# A nanobody interface with Variovorax Imm1

The target is the immunity protein Imm1 from Variovorax, or possibly one domain of it. The site consists mainly of strands bearing aromatic, aliphatic and acidic side chains, bordered by loops and the chain's C-terminus.

Target sequence: MIDVTLNGELRAVASPQALRTALARFDADLPHYELWLCVPDGPSLCMLRSGPDAWLMHLRHPGDPGFTSEGDTARDGVAHYTLSNGQVDEYPLAWCIGLPRCHDAVVHFFASAGGRFDGVAWRES

Starting nanobody (VHH): QVQLVESGGGLVQAGDSLRLSCAASGRFFGLRSYGWFRQAPGKERERVASISGLLGTTDYADSVKGRFTISRDNAKRTLYLQMNTLKPEDTAVYYCAAGWATRLDYWGQGTQVTVSS

All structures here are computed, and each change in binding reflects how a structure prediction model rates that variant's interface, not a measurement. Numbering runs sequentially along each chain rather than by an antibody scheme. Each step applies one or more swaps to the template, the best design up to that point.

## CDR1 and CDR2 at the target's C-terminus and acidic strand

Step 1, F28S in CDR1, gives a better predicted binder. Phe28 lies against the target's Trp95 and terminal Ser125, whereas Ser28 hydrogen-bonds to Ser125. Binder Val2 also gains a backbone hydrogen bond with target Gly63. A small polar residue may suit this chain end better than a bulky ring. The variant becomes the template.

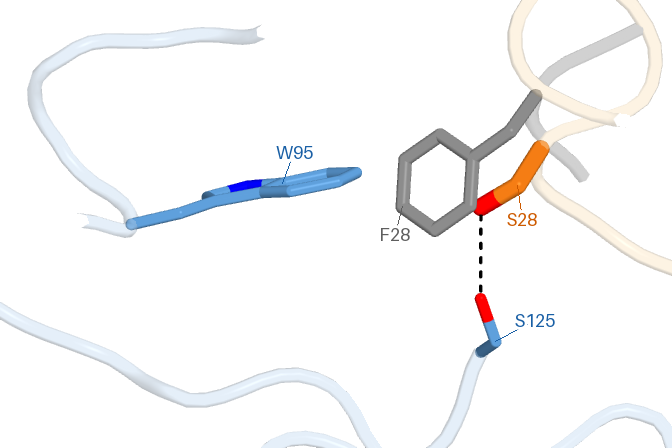
F28S beside target Trp95 and Ser125, with the old side chain gray, the new one orange and target residues blue. These views use one predicted model apiece and draw its polar contacts as dashes; the text follows the consensus of the predictions, so the two can differ.

In step 2, L55I in CDR2, predicted binding is weaker. Leu55 rests on the target's Val88, Asp89 and Glu90; isoleucine, which branches closer to the backbone, keeps Glu90 and meets Val78 instead. Binder Val2 and Arg32 lose contact with the target's Gly63–Pro65 loop, which may outweigh new hydrogen bonds elsewhere. The swap is dropped.

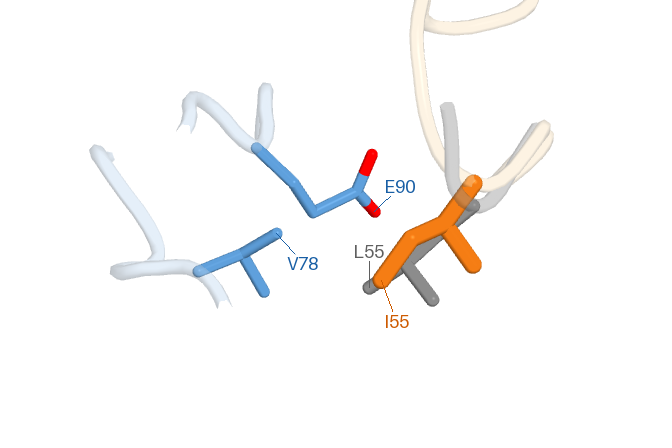
L55I near target Val78 and Glu90, with the old binder laid onto the new pose.

## The CDR3 face and neighboring loops

Step 3, D105M in CDR3, leaves predicted binding about the same. Asp105 touches target Pro62, while the longer, nonpolar methionine reaches Trp36 and Leu59. Binder Trp100 and Arg103 meanwhile lose target Leu59 and Cys38, respectively, so the gains and losses may cancel. The template is unchanged.

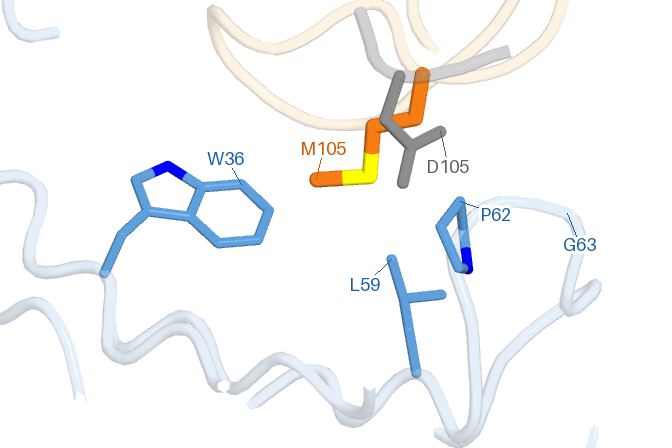
D105M with target Trp36, Leu59, Pro62 and Gly63.

Step 4 combines R27W, S52I and R103K, one in each CDR, and yields a poorer predicted binder. Arg27 only grazes the target's C-terminus, while Trp27 lies on Gly63 and Pro65. Ile52 cannot make the hydrogen bond from Ser52 to target Asp89 and finds little packing in exchange. Lys103 preserves arginine's charge and its contacts with target Trp36 and Cys38. The lost hydrogen bond may contribute, but no swap is isolated, and none is kept.

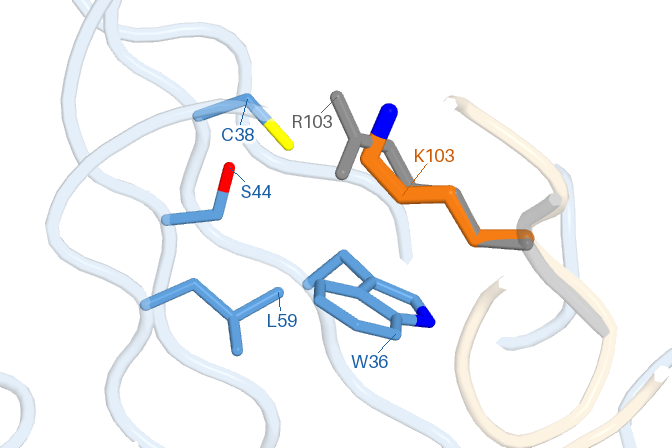
R103K with target Trp36, Cys38, Ser44 and Leu59.

With W100Y in CDR3, step 5 is less likely to bind, by the model. Trp100 spans a hydrophobic patch formed by the target's Trp36, Trp55, Met57, Leu59 and Trp95. The smaller tyrosine retains only Met57 and hydrogen-bonds to Ser125, probably a poor trade for that coverage. The template keeps tryptophan.

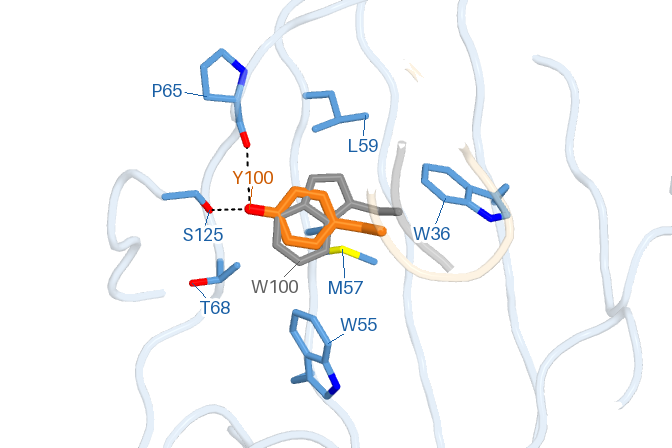
W100Y among target Trp36, Trp55, Met57, Leu59, Pro65, Thr68 and Ser125.

The step 6 variant, carrying S28T and R32P in CDR1 and S52T in CDR2, is expected to be a weaker binder. Thr52 maintains the hydrogen bond to target Asp89, but Thr28 loses the one to Ser125. Arg32 lies against target Pro65 and bonds to its backbone; proline has no donor for this and merely brushes Tyr91. The CDR1 losses are a plausible cause, though the swaps cannot be separated. All are discarded.

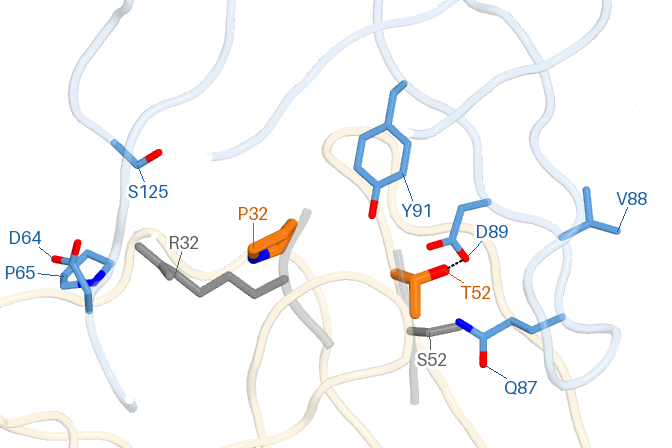
S52T and R32P with target Asp64, Pro65, Gln87, Val88, Asp89, Tyr91 and Ser125.

Step 7, R103E in CDR3, makes predicted binding far weaker. Arg103 lies across target Trp36 and Cys38, but the glutamate variant cannot be placed reliably, so its contacts are unknown. A shorter, negative side chain would plausibly cover the tryptophan less well and be repelled by nearby target Glu34. Arginine stays.

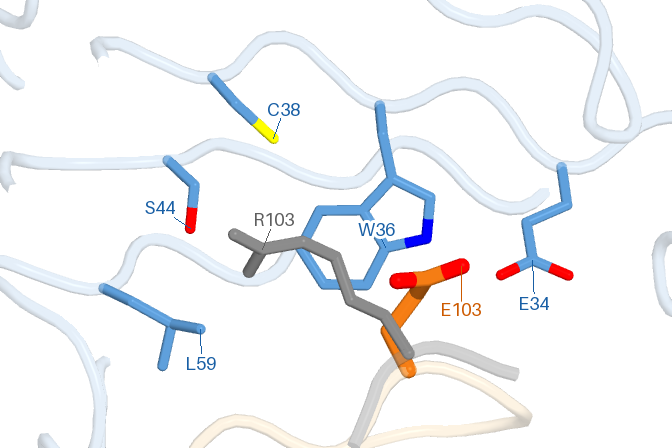
R103E laid onto the earlier design's pose, with target Glu34, Trp36, Cys38, Ser44 and Leu59.

After Y106I at the end of CDR3, step 8 is about as likely to bind as the template, by the model. Both side chains rest on target Gly63, suggesting that this contact needs no aromatic ring. The swap is not adopted.

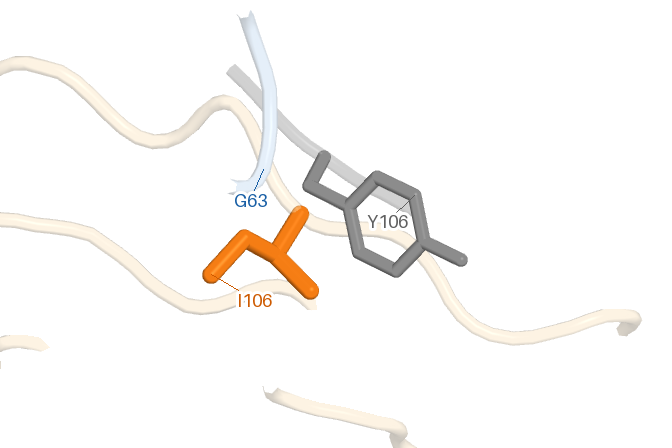
Y106I beside target Gly63.

## CDR2 along the strand edge

Step 9 brings together S52Y, L55I and T57S in CDR2 and is expected to be a stronger binder. Ser52 hydrogen-bonds to target Asp89; Tyr52 instead lays its ring against Leu83 and Gln87 and bonds to Asn85, a fitting use of a side chain with both a flat face and a polar tip. Ile55 keeps leucine's contacts with target Val88, Asp89 and Glu90 and adds a backbone hydrogen bond to Asp89. Ser57 still touches target Gln87, though threonine's hydrogen bonds to Gln87 and Val88 are absent in this model.

Because L55I alone weakens predicted binding in step 2, the gain probably depends on one or both of its companions. All three enter the template.

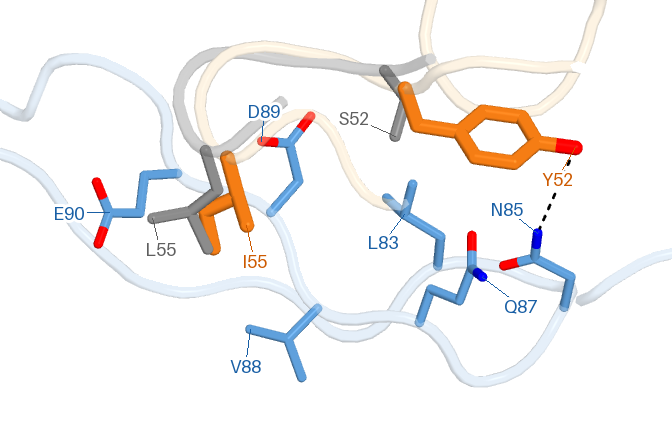
L55I and S52Y with target Leu83, Asn85, Gln87, Val88, Asp89 and Glu90.

Step 10, D59S in CDR2, has no clear effect on predicted binding. Aspartate and serine both make only marginal contact with target Gln87, so the charge here appears to matter little. Asp59 remains.

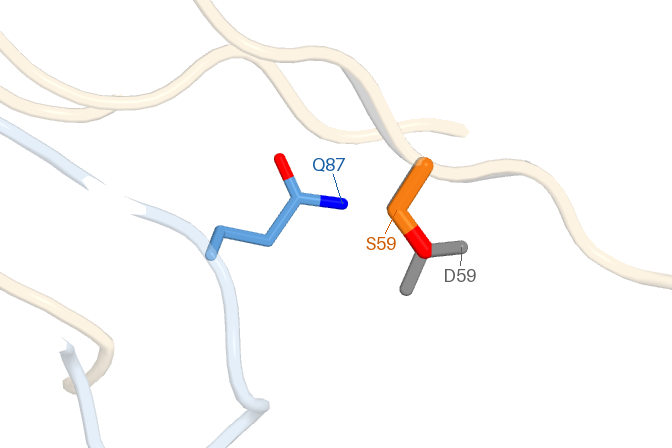
D59S near target Gln87.

## The hydrophobic patch and its rim

Step 11 applies W100Y to the current template and gives a better predicted binder. Tyr100 gives up tryptophan's contacts with target Trp55, Tyr91 and Trp95, but holds Trp36, Met57 and Leu59, and now touches Pro65 and hydrogen-bonds to its backbone. Binder Leu31 and Leu54 take over contact with target Tyr91, and binder Gln1 reaches His61.

The only sequence difference from step 5 is the set of CDR2 swaps, which may seat the nanobody so that tyrosine can cover the patch and bond at its rim. Tyr100 is carried forward.

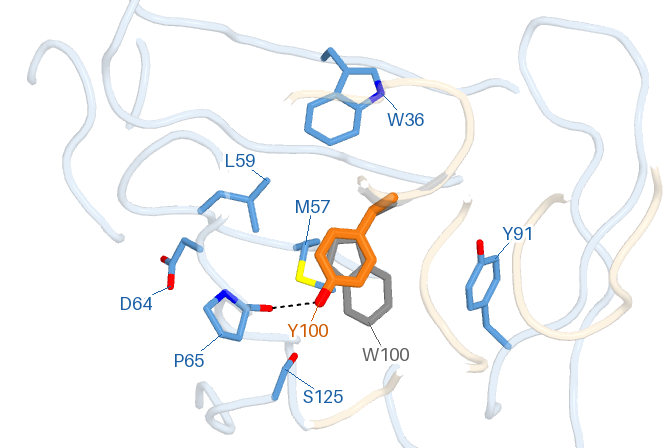
W100Y with target Trp36, Met57, Leu59, Asp64, Pro65, Tyr91 and Ser125.

Step 12 introduces S28Q, G53H and A101M across the three CDRs, and the result is much less likely to bind, by the model. Ser28 and Gly53 lightly touch target Ser125 and Asp89, respectively, while their replacements find no stable partner. Ala101 sits against target Glu34, whereas Met101 extends to Trp36, Trp55 and Met57. The pose shifts, and binder Gln1 and Val2 lose target His61 and Gly63. Added bulk may displace the nanobody, although no single swap can be blamed. The template stands.

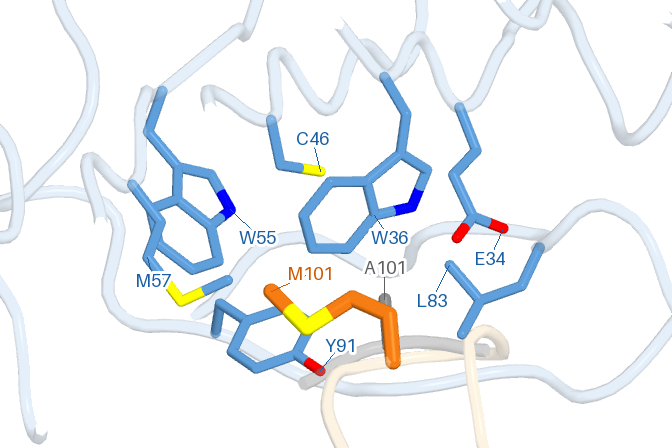
A101M among target Glu34, Trp36, Cys46, Trp55, Met57, Leu83 and Tyr91.

In step 13, R27K, L54Y and Y100V, again one per CDR, produce a much poorer predicted binder. Lys27 touches target Ser125 as arginine does. Tyr54 keeps the backbone bond to target Asp89 but exchanges Tyr91 for Glu90. Val100 still meets target Trp36 and Met57, yet loses Leu59 and Pro65 and has no hydroxyl to bond with. Its short reach is a likely contributor, though it is not tested alone. None of the swaps is retained.

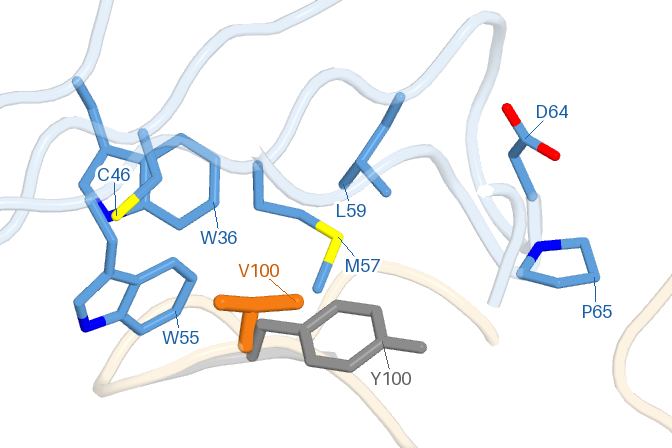
Y100V with target Trp36, Cys46, Trp55, Met57, Leu59, Asp64 and Pro65.

## Polar contacts of CDR3 and CDR2

Predicted binding is far weaker after step 14, T102H in CDR3. Thr102 hydrogen-bonds to target Glu34 through both backbone and side chain, and nestles against Glu34, Leu83, Ser84 and Asn85. Histidine keeps the backbone bond but loses the side-chain bond and the packing against Glu34 and Leu83. Binder Ser57 and Thr58 also lose target Gln87. The ring is probably too large for a niche that suits threonine's hydroxyl and methyl groups. Threonine stays.

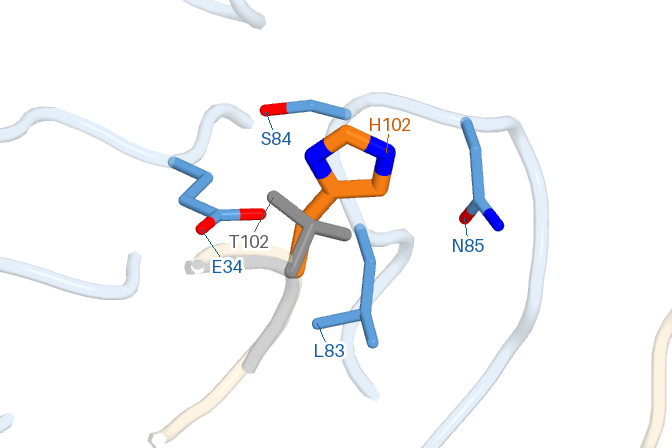
T102H with target Glu34, Leu83, Ser84 and Asn85.

Step 15, I55K in CDR2, is neither a better nor a poorer predicted binder. Lysine preserves the backbone bond to target Asp89 and the packing against Asp89 and Glu90, but loses Val88. No salt bridge appears despite the acidic neighbors, suggesting that the backbone matters more here than charge. The template keeps Ile55.

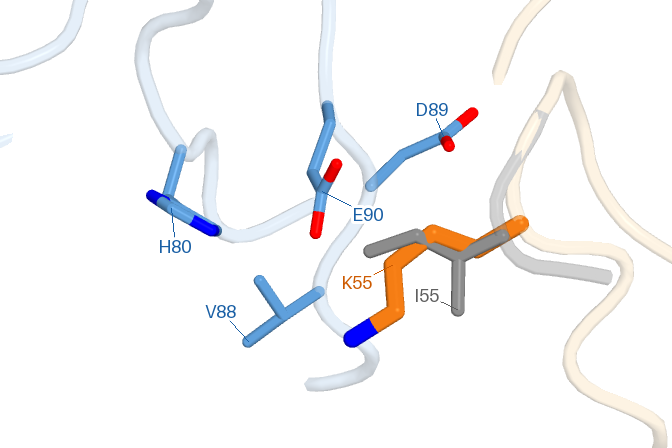
I55K with target His80, Val88, Asp89 and Glu90.

## The resulting complex

The best design is the step 11 variant, carrying F28S, S52Y, L55I, T57S and W100Y. It is expected to be a far stronger binder than the starting nanobody, and its interface is predicted with confidence.

Final sequence: QVQLVESGGGLVQAGDSLRLSCAASGRSFGLRSYGWFRQAPGKERERVASIYGLIGSTDYADSVKGRFTISRDNAKRTLYLQMNTLKPEDTAVYYCAAGYATRLDYWGQGTQVTVSS

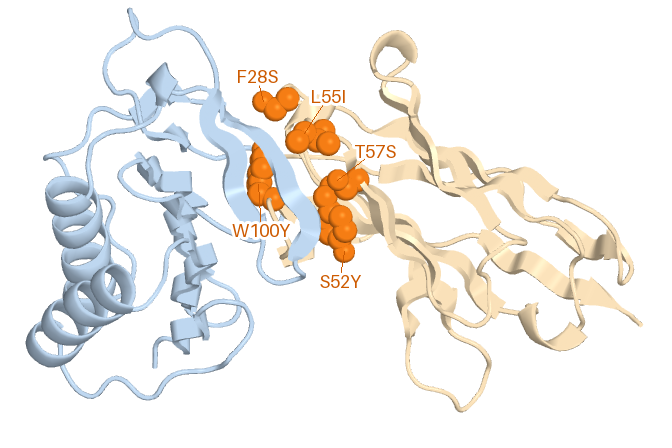
The whole final complex, with the target pale blue, the binder pale orange and side chains that differ from the start as orange spheres.

## What Imm1 wants from a binder

The predictions favor an interface built on CDR3. Binder position 100 calls for an aromatic ring over target Trp36, Met57 and Leu59, with tyrosine or tryptophan preferred according to the CDR2 sequence. Position 102 favors threonine bonded to target Glu34, and position 103 a long, positive side chain across target Trp36 and Cys38.

In CDR2, the favored combination is Tyr52, Ile55 and Ser57, with the tyrosine against target Leu83, Asn85 and Gln87. Binder residues 54, 55 and 58 add backbone bonds to target Asp89 and Gln87. In CDR1, serine is preferred to phenylalanine at position 28. Binder positions 59, 105 and 106 tolerate the swaps tried, as does position 55 with lysine in the final setting.

The predictions argue most clearly against glutamate at binder position 103 and histidine at 102. Combined swaps also caution, less directly, against shrinking position 100, placing proline at 32, or enlarging 28, 53 and 101 together. Preferences at positions 55 and 100 appear to depend on the surrounding sequence, so swaps there merit retesting when the template changes.